Substitutions in an antibody Fv designed against cyanate hydratase

The target was cyanate hydratase: MERAEVTQQVIEAKRRLGLKWKDIAGAIGRSEAWTATALLGQAPLSPEEAQKVGSLLELPEDVVQALTVIPYRGTTVPMPPTDPVLYRFYEILLVYGPALKELIHEKFGDGIMSAIDFEMSVRRVEDPKGDRVHVVMNGKFLPYRKW

The starting Fv, with its heavy chain (HC) and light chain (LC) each numbered sequentially, was: VH: DVQLQESGPSLVKPSQTLSLTCSVTGDSDSIRVLSWIRKFPGNRLEYMGYVFDDGSAKYNPSLKSRISITRDTSKNQYYLDLNSVTTEDTATYYCANRLGTYWGQGTLVTVSA VL: DIVLTQSPATLSVTPGNSVSLSCRASQSVLNLLHWYQQKSHESPRLLIKYATQLESGIPSRFSGSGSGTDFTLSINSVETEDFGMYFCQQIFKQPWTFGGGTKLEIK

A model of the two together, with the target as the first chain:
């Protein structure tokens, strides 16, 4: 079974059952962001996590087993992104990326923020002028080594 | 917020069909799956089944030949039909969302001649 | 069907004291177990979901623990509004089932 088909069955079950990402994340004891990442096909679940998801989403056993397979990462979004929500994050890097790089290097030196030793959250922040999307990324700084 | 309310007859004769309505008011879009649960005399709870927003349903196997759960999306109403009732079907009937965060007040249905 | 056995059937307590209610499953339900409170003439009220997670709006004196087959609902410093019935429910395997309940009453 192709992973895209597995992911589609998961997303359809979530929609059909009216579950939020926080409901699934709560059942498996992971963050919303990691849970969504895994179920959208970009990280494997443990066997126990997959069983919890399978029971909660009423998924077939072959789908449950497929959730534990280590995926081929980075293949589900085109570059550049065409979806407007994703494109706005890409646009942020095009416009503000030079400033971001300057600030990281000034504060930390020659290196990068890890996308592996990393966590992320998304929150809705209420505002009278219109609610705000609050995205927090927290990754370990990794200096370039000289060799 | 969501409000659920059961309605229907309080007395049904044996061999008849017990028919109840659950009316949903408020944020009805938050209900994707509606469940029916009953509480027998003696405080035993039984999960009867539920219906998805596309009209498909799942039923407790102990009731499968007798039960039907349906919906009318235009009225935000859900229906329970239990066929061929006996006195053993006397219970308080509740509708609830699948997560169990919203419950109706319950309606007592007595099955007697 | 998965059988949930709750004990004790009745628990008498003086307000201010703490109690623990037991729910035991006939087979593992992982953490897919909920706790409900039902007072006389009221609908069930969800207290704890996924064995340990306090539902929004539920006082922090309620807590849940356990996984697999053995689960506990704890109430620290019982208040007079806490008296009533308590039920566990498993949502691991259909048909979903409830425990027989524990009645919490004033001593």
């Amino acid at each position: 079974m192709e992973r895209a088909e597995v992911t589609q069955q998961v997303i359809e079950a979530k929609r059909r059952l009216g579950l939020k990402w926080k409901d699934i994340a709560g059942a498996i004891g992971r963050s919303e962001a990691w849970t969504a990442t895994a179920l959208l096909g970009q990280a494997p679940l443990s066997p126990e996590e997959a069983q919890k998801v399978g029971s909660l989403l009423e998924l077939p056993e072959d789908v449950v087993q497929a959730l534990t397979v280590i995926p081929y990462r980075g293949t589900t979004v085109p570059m550049p992104p065409t979806d407007p929500v994703l494109y706005r994050f890409y646009e942020i890097l095009l416009v503000y990326g030079p400033a971001l790089k300057e600030l990281i290097h000034e504060k930390f030196g020659d290196g990068i923020m890890s996308a592996i030793d990393f966590e992320m959250s998304v929150r809705r922040v209420e505002d009278p002028k219109g609610d705000r999307v609050h995205v927090v990324m927290n990754g370990k700084f990794l200096p370039y080594r000289k060799w | 917020d969501v409000q659920l309310q059961e309605s229907g007859p309080s007395l049904v004769k044996p061999s008849q069909t017990l028919s109840l309505t659950c009316s949903v008011t408020g944020d009805s879009d938050s209900i994707r799956v509606l469940s029916w649960i009953r509480k027998f005399p003696g405080n035993r709870l039984e999960y009867m089944g539920y219906v998805f927003d596309d009209g498909s349903a799942k039923y407790n196997p102990s009731l499968k030949s007798r039960i039907s759960i349906t919906r009318d999306t235009s009225k935000n109403q859900y229906y329970l039909d239990l066929n061929s009732v006996t006195t053993e079907d006397t219970a308080t009937y509740y509708c609830a969302n699948r997560l169990g965060t919203y419950w109706g007040q319950g309606t007592l249905v007595t099955v007697s001649a | 069907d998965i059988v949930l056995t709750q004990s004790p059937a009745t628990l008498s307590v003086t307000p201010g004291n703490s109690v623990s209610l037991s729910c035991r499953a006939s087979q593992s339900v992982l953490n897919l177990l909920h706790w409900y409170q039902q007072k006389s003439h009221e609908s069930p009220r969800l207290l704890i979901k996924y064995a340990t997670q306090l539902e929004s709006g539920i006082p922090s004196r309620f807590s849940g623990s356990g996984s697999g087959t053995d689960f506990t609902l704890s109430i620290n410093s019982v208040e007079t509004e806490d008296f009533g019935m308590y039920f566990c429910q498993q949502i691991f395997k259909q048909p979903w089932t409830f425990g027989g309940g524990t009645k919490l009453e004033i001593k």

All structures and binding changes were computed rather than measured, and reflect how a prediction model rated each variant's interface.

The first variant had tryptophan in place of HC Phe52, arginine in place of HC Ser56 and proline in place of LC Leu32. Predicted binding was greatly reduced, leaving the starting design as the running best. HC Phe52 had rested against target Arg16 and Leu17, HC Ser56 had hydrogen-bonded to that arginine, and LC Leu32 had only grazed the target. The variant could not be placed reliably, so repulsion between the arginines and distortion of the loop by proline were only possible explanations.

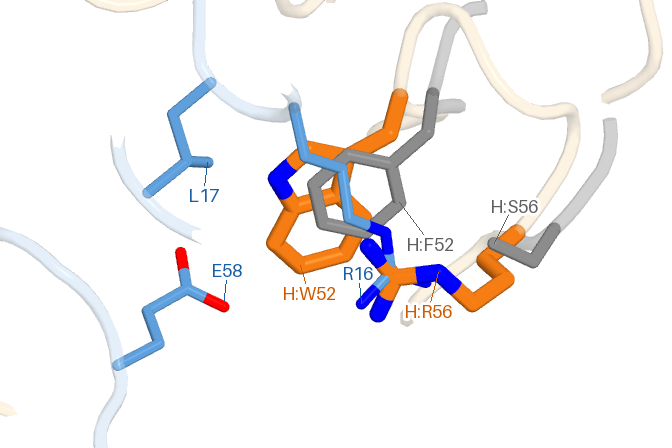
Tryptophan in place of HC Phe52 and arginine in place of HC Ser56, overlaid on the earlier pose, with old side chains gray, new ones orange, and target Arg16, Leu17 and Glu58 blue. Here and below, any dashes link polar atoms that lie close in one sampled model; the text goes by what most predictions agree on, which may be fewer bonds.

Tyrosine in place of HC Asp53 and threonine in place of HC Arg98 were together predicted to be very harmful. HC Asp53 had been peripheral, but HC Arg98 had lain against target Leu17, hydrogen-bonded to the backbone of target Leu56 and formed a salt bridge with target Glu58. No dependable structure emerged, though threonine was probably too short to span those residues.

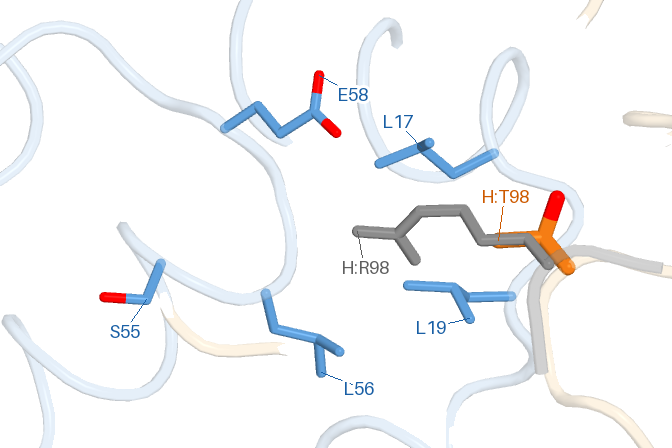
Threonine in place of HC Arg98, with target Leu17, Leu56 and Glu58.

With glutamate in place of HC Ser56 and glutamine in place of LC Asn31, predicted binding was improved, and this variant became the running best. At HC position 56, the hydrogen bond to target Arg16 became a salt bridge, so an arginine already paired with HC Asp54 gained another acidic partner. LC Asn31 had bonded to the backbone of target Ala27 and leaned on target Lys52. The longer glutamine hydrogen-bonded to that lysine instead, while LC Leu32 settled against both target residues. Either substitution could have supplied the gain.

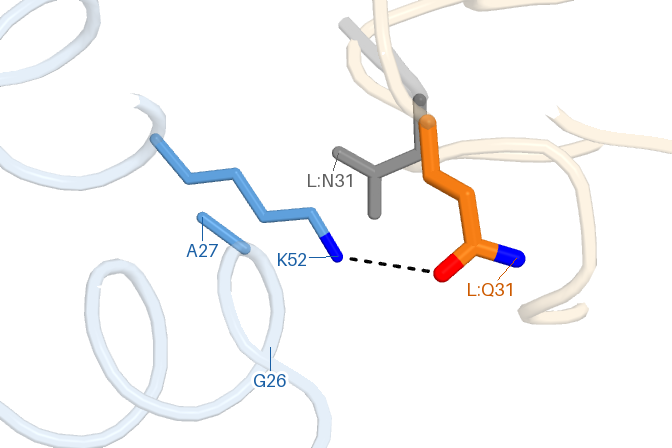
Glutamine in place of LC Asn31, with target Gly26, Ala27 and Lys52.

Histidine in place of HC Arg32, combined with arginine in place of LC Gln94, was expected to reduce affinity and was not kept. The histidine preserved the packing against target Leu17 and Gly18. LC Arg94 turned a hydrogen bond with target Glu58 into a salt bridge, but HC Lys58 lost its own bridge to that glutamate, suggesting that the positive side chains competed for it. LC Leu32 also parted from target Ala27, and LC Tyr50 lost a hydrogen bond to the backbone of target Asp23.

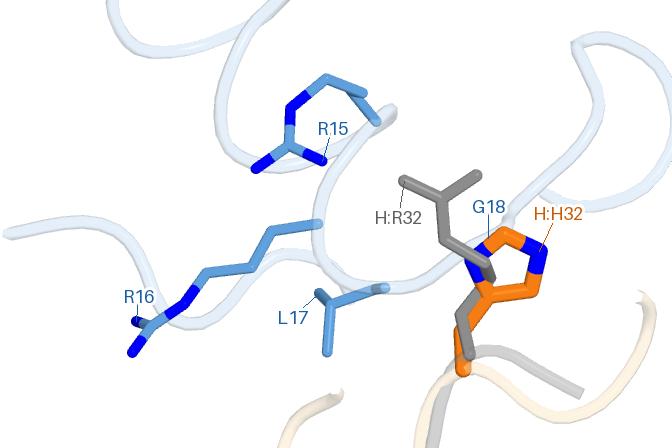
Histidine in place of HC Arg32, with target Arg15, Leu17 and Gly18.

The next variant carried arginine in place of both LC Leu30 and LC Tyr50, and lysine in place of LC Gln31. Its predicted binding was sharply reduced. In the running best, LC Leu30 lay against target Glu48, Gln51 and Lys52, LC Gln31 bonded to that lysine, and LC Tyr50 covered target Gly26 and Ala27. The new contacts could not be established, but so much positive charge near target Lys52 may have been unfavorable.

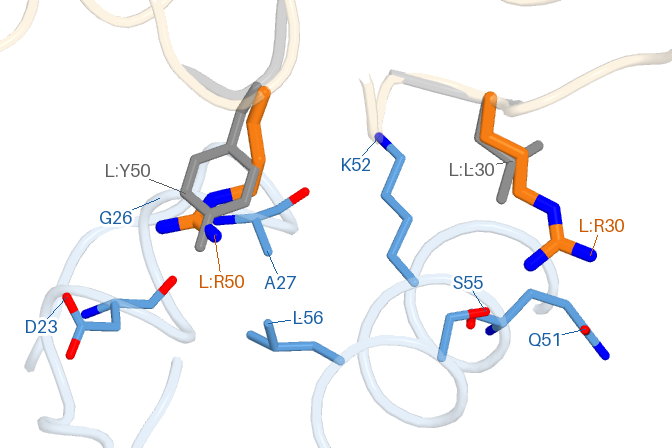
Arginine in place of LC Tyr50 and LC Leu30, overlaid on the earlier pose, with target Gly26, Ala27, Gln51 and Lys52.

Histidine in place of HC Arg32, tyrosine in place of HC Arg98 and arginine in place of LC Trp96 were jointly predicted to be helpful, and all three entered the running best. HC Tyr98 kept the contact with target Leu17 and the bond to the backbone of target Leu56, and met target Glu58 through a hydrogen bond instead of a salt bridge. A ring tipped with a hydroxyl plausibly suited this mix of nonpolar and polar partners. HC His32 packed against target Leu17 and Gly18 as arginine had, and neither residue at LC position 96 touched the target consistently. The gain could not be assigned to any one substitution.

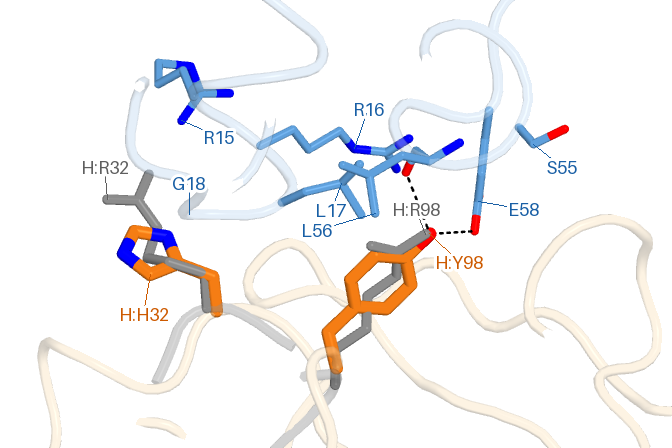
Tyrosine in place of HC Arg98 and histidine in place of HC Arg32, with target Leu17, Gly18, Leu56 and Glu58.

Threonine in place of HC Tyr98, with arginine in place of both LC Leu30 and LC Tyr50, was expected to reduce affinity greatly. The variant gave up the tyrosine reaching target Leu56 and Glu58, the leucine beside target Lys52 and the ring over target Gly26 and Ala27. Its placement was too uncertain to show what, if anything, replaced those contacts.

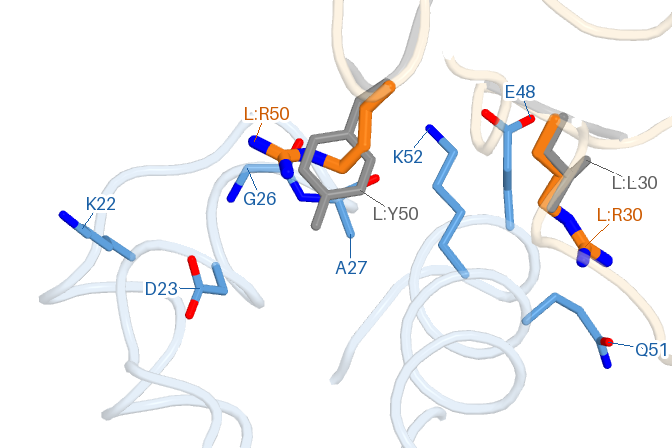
Arginine in place of LC Tyr50 and LC Leu30, overlaid on the earlier pose, with target Asp23, Gly26, Glu48 and Lys52.

With glutamine in place of HC Glu56, leucine in place of HC Tyr98 and isoleucine in place of HC Leu99, predicted binding was much reduced. The glutamine offered target Arg16 a hydrogen bond where there had been a salt bridge. HC Leu98 still touched target Leu17 but, lacking a polar tip, lost the bonds to target Leu56 and Glu58. HC Ile99 kept contact with target Leu19 but not Asp23, and LC Gln94 let go of target Glu58. The combined loss of polar interactions was a likely cause.

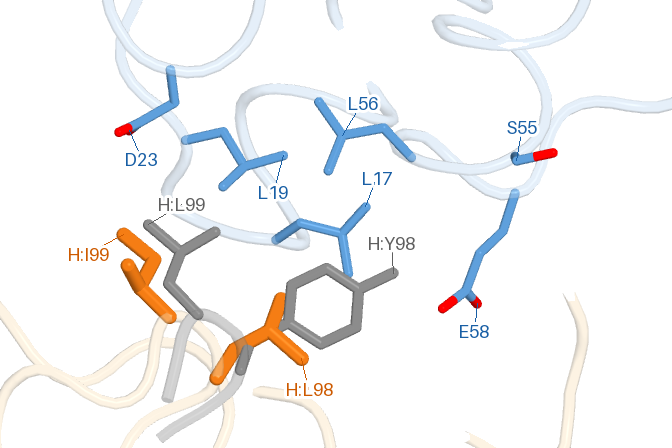
Leucine in place of HC Tyr98 and isoleucine in place of HC Leu99, with target Leu17, Leu19, Asp23 and Glu58.

A variant with tryptophan in place of HC Glu56, serine in place of LC Leu30 and tyrosine in place of LC Gln31 had greatly reduced predicted binding. It removed an acidic partner of target Arg16 and changed residues that had packed against and bonded to target Lys52. Without a trustworthy model of the complex, the effect of the bulky new rings remained unclear.

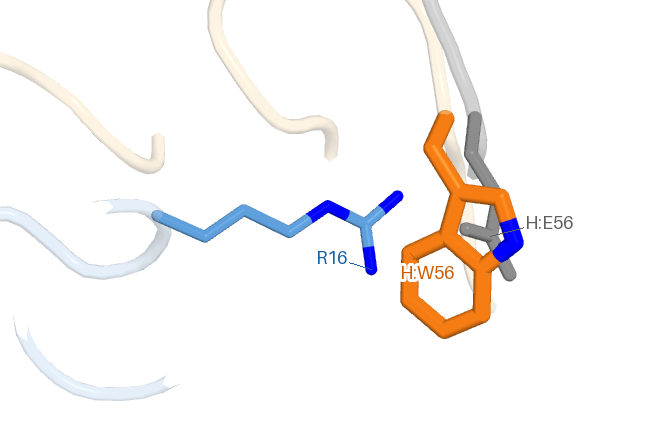
Tryptophan in place of HC Glu56, overlaid on the earlier pose, with target Arg16.

Tyrosine in place of both LC Leu32 and LC Phe92 was predicted to be very harmful. LC Leu32 had fitted against target Ala27 and Lys52, while LC Phe92 had rested on target Ser55 and shared a backbone hydrogen bond with it. No reliable arrangement was found, and one possibility was that a ring overfilled the leucine's space.

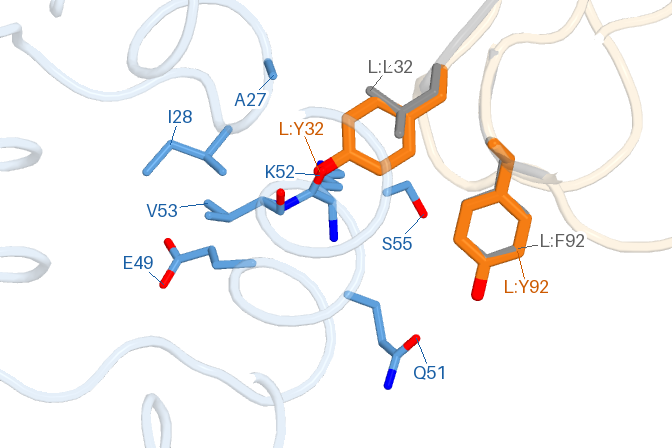
Tyrosine in place of LC Leu32 and LC Phe92, overlaid on the earlier pose, with target Ala27, Lys52 and Ser55.

Methionine in place of both HC Phe52 and HC Lys58, plus aspartate in place of HC Glu56, reduced predicted binding. The aspartate kept the salt bridge to target Arg16. HC Met52 touched that arginine but no longer target Leu17, which also lost contact with HC His32, and the neutral HC Met58 gave up the bridge to target Glu58. New packing between HC Tyr98 and target Leu19 apparently did not compensate.

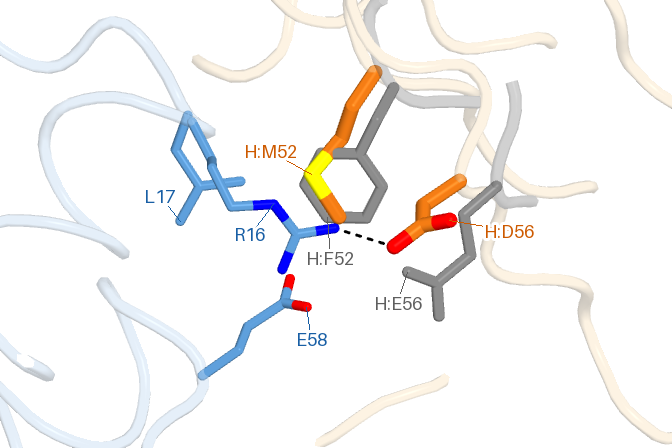
Methionine in place of HC Phe52 and aspartate in place of HC Glu56, with target Arg16, Leu17 and Glu58.

Leucine in place of HC Val33, isoleucine in place of LC Leu32 and valine in place of LC Tyr50 were expected to reduce affinity sharply. HC Val33 had touched target Leu17, and the two LC residues had met target Ala27. The modelled complex was uncertain, but valine lacked both the ring and the hydroxyl of tyrosine, and the other substitutions may have disturbed close packing.

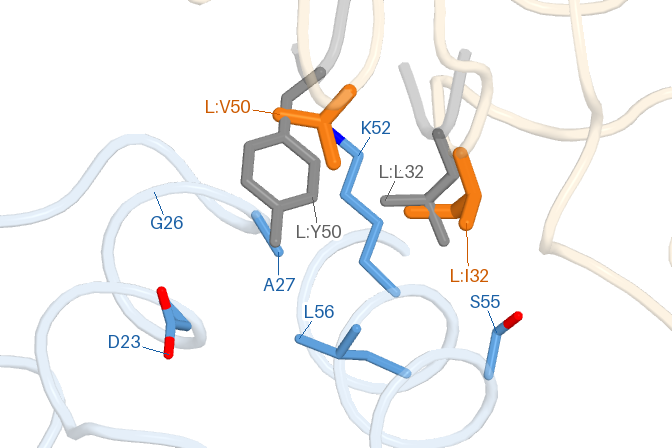
Valine in place of LC Tyr50 and isoleucine in place of LC Leu32, with target Asp23, Gly26, Ala27 and Lys52.

With glutamate in place of HC Asp54 and isoleucine in place of HC Tyr98, predicted binding was reduced. The longer acid maintained the salt bridge to target Arg16. The isoleucine scarcely reached target Leu17 and made no bond to target Leu56 or Glu58, which made it the likelier cause.

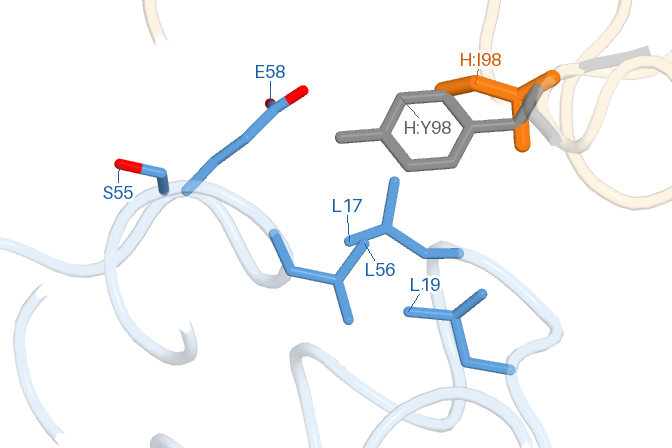
Isoleucine in place of HC Tyr98, with target Leu17, Leu56 and Glu58.

Phenylalanine in place of LC Ile91 and tryptophan in place of LC Phe92 were predicted to be harmful as a pair. LC Ile91 had only brushed target Ser55 and Leu56, whereas LC Phe91 made a backbone hydrogen bond to the serine. LC Trp92 kept the existing contacts and also reached target Gln51. However, LC Gln94 lost its bond to target Glu58, which may have outweighed these additions.

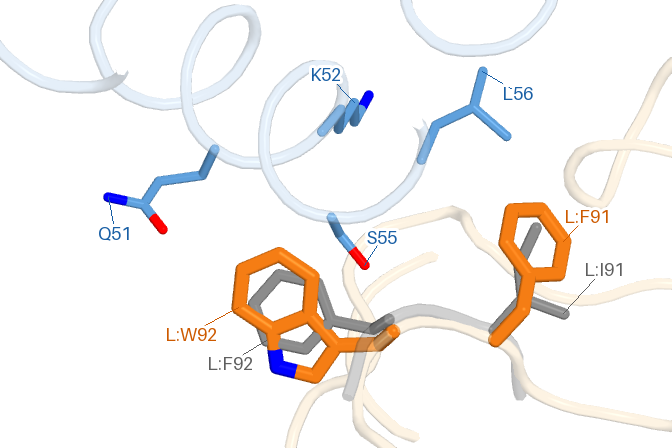
Tryptophan in place of LC Phe92 and phenylalanine in place of LC Ile91, with target Gln51, Ser55 and Leu56.

Isoleucine in place of HC Tyr98, this time with histidine in place of LC Ile91, greatly reduced predicted binding. HC Ile98 again lost the tyrosine's hydrogen bonds and hardly met target Leu17, from which HC His32 also withdrew. LC His91 stayed at the margin of target Ser55 and Leu56, and HC Asp53 gained a salt bridge to target Arg15. The contacts did not clearly explain why the drop exceeded that of the earlier HC Ile98 variant.

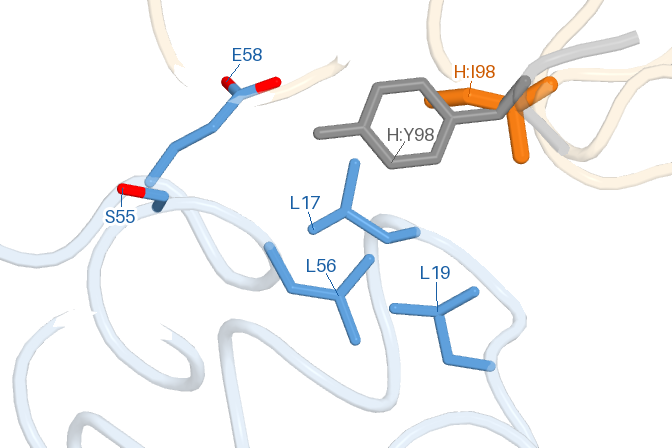
Isoleucine in place of HC Tyr98, with target Leu17, Leu19, Ser55, Leu56 and Glu58.

The best design overall was the sixth variant, whose predicted binding was greatly improved over the start. It carried HC His32, HC Glu56, HC Tyr98, LC Gln31 and LC Arg96: VH: DVQLQESGPSLVKPSQTLSLTCSVTGDSDSIHVLSWIRKFPGNRLEYMGYVFDDGEAKYNPSLKSRISITRDTSKNQYYLDLNSVTTEDTATYYCANYLGTYWGQGTLVTVSA VL: DIVLTQSPATLSVTPGNSVSLSCRASQSVLQLLHWYQQKSHESPRLLIKYATQLESGIPSRFSGSGSGTDFTLSINSVETEDFGMYFCQQIFKQPRTFGGGTKLEIK

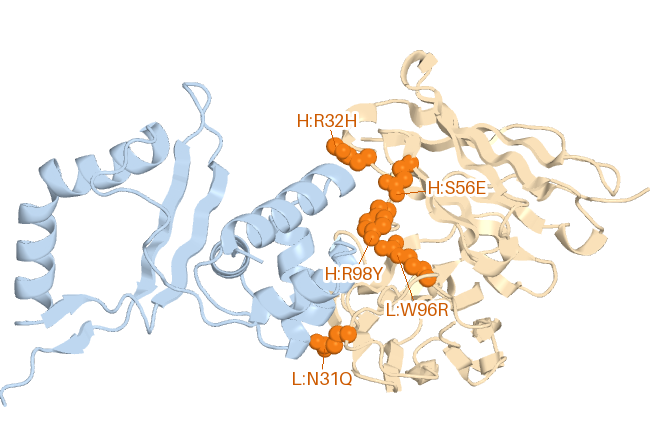
The whole final complex, with the target pale blue, the binder pale orange and the side chains that differ from the start as orange spheres.

Overall, the predictions favored acidic residues at HC positions 54 and 56 facing target Arg16, and packing around target Leu17 from HC His32, Val33 and Phe52. At HC position 98 they favored a long side chain with a polar tip, tyrosine in the best design, able to lie on target Leu17 while bonding to target Leu56 and Glu58. That glutamate was best served with HC Tyr50, HC Lys58 and LC Gln94 also engaged. Elsewhere, the preferred pattern was LC Tyr50 over target Gly26 and Ala27, LC Leu30, Gln31 and Leu32 around target Lys52, and LC Phe92 on target Ser55. Although substitutions were only assessed in combination, the predictions argued against threonine, leucine or isoleucine at HC position 98, added positive charge near target Arg16 or Lys52, replacing LC Leu32 or LC Tyr50, and gaining contacts at the expense of existing bonds to target Glu58.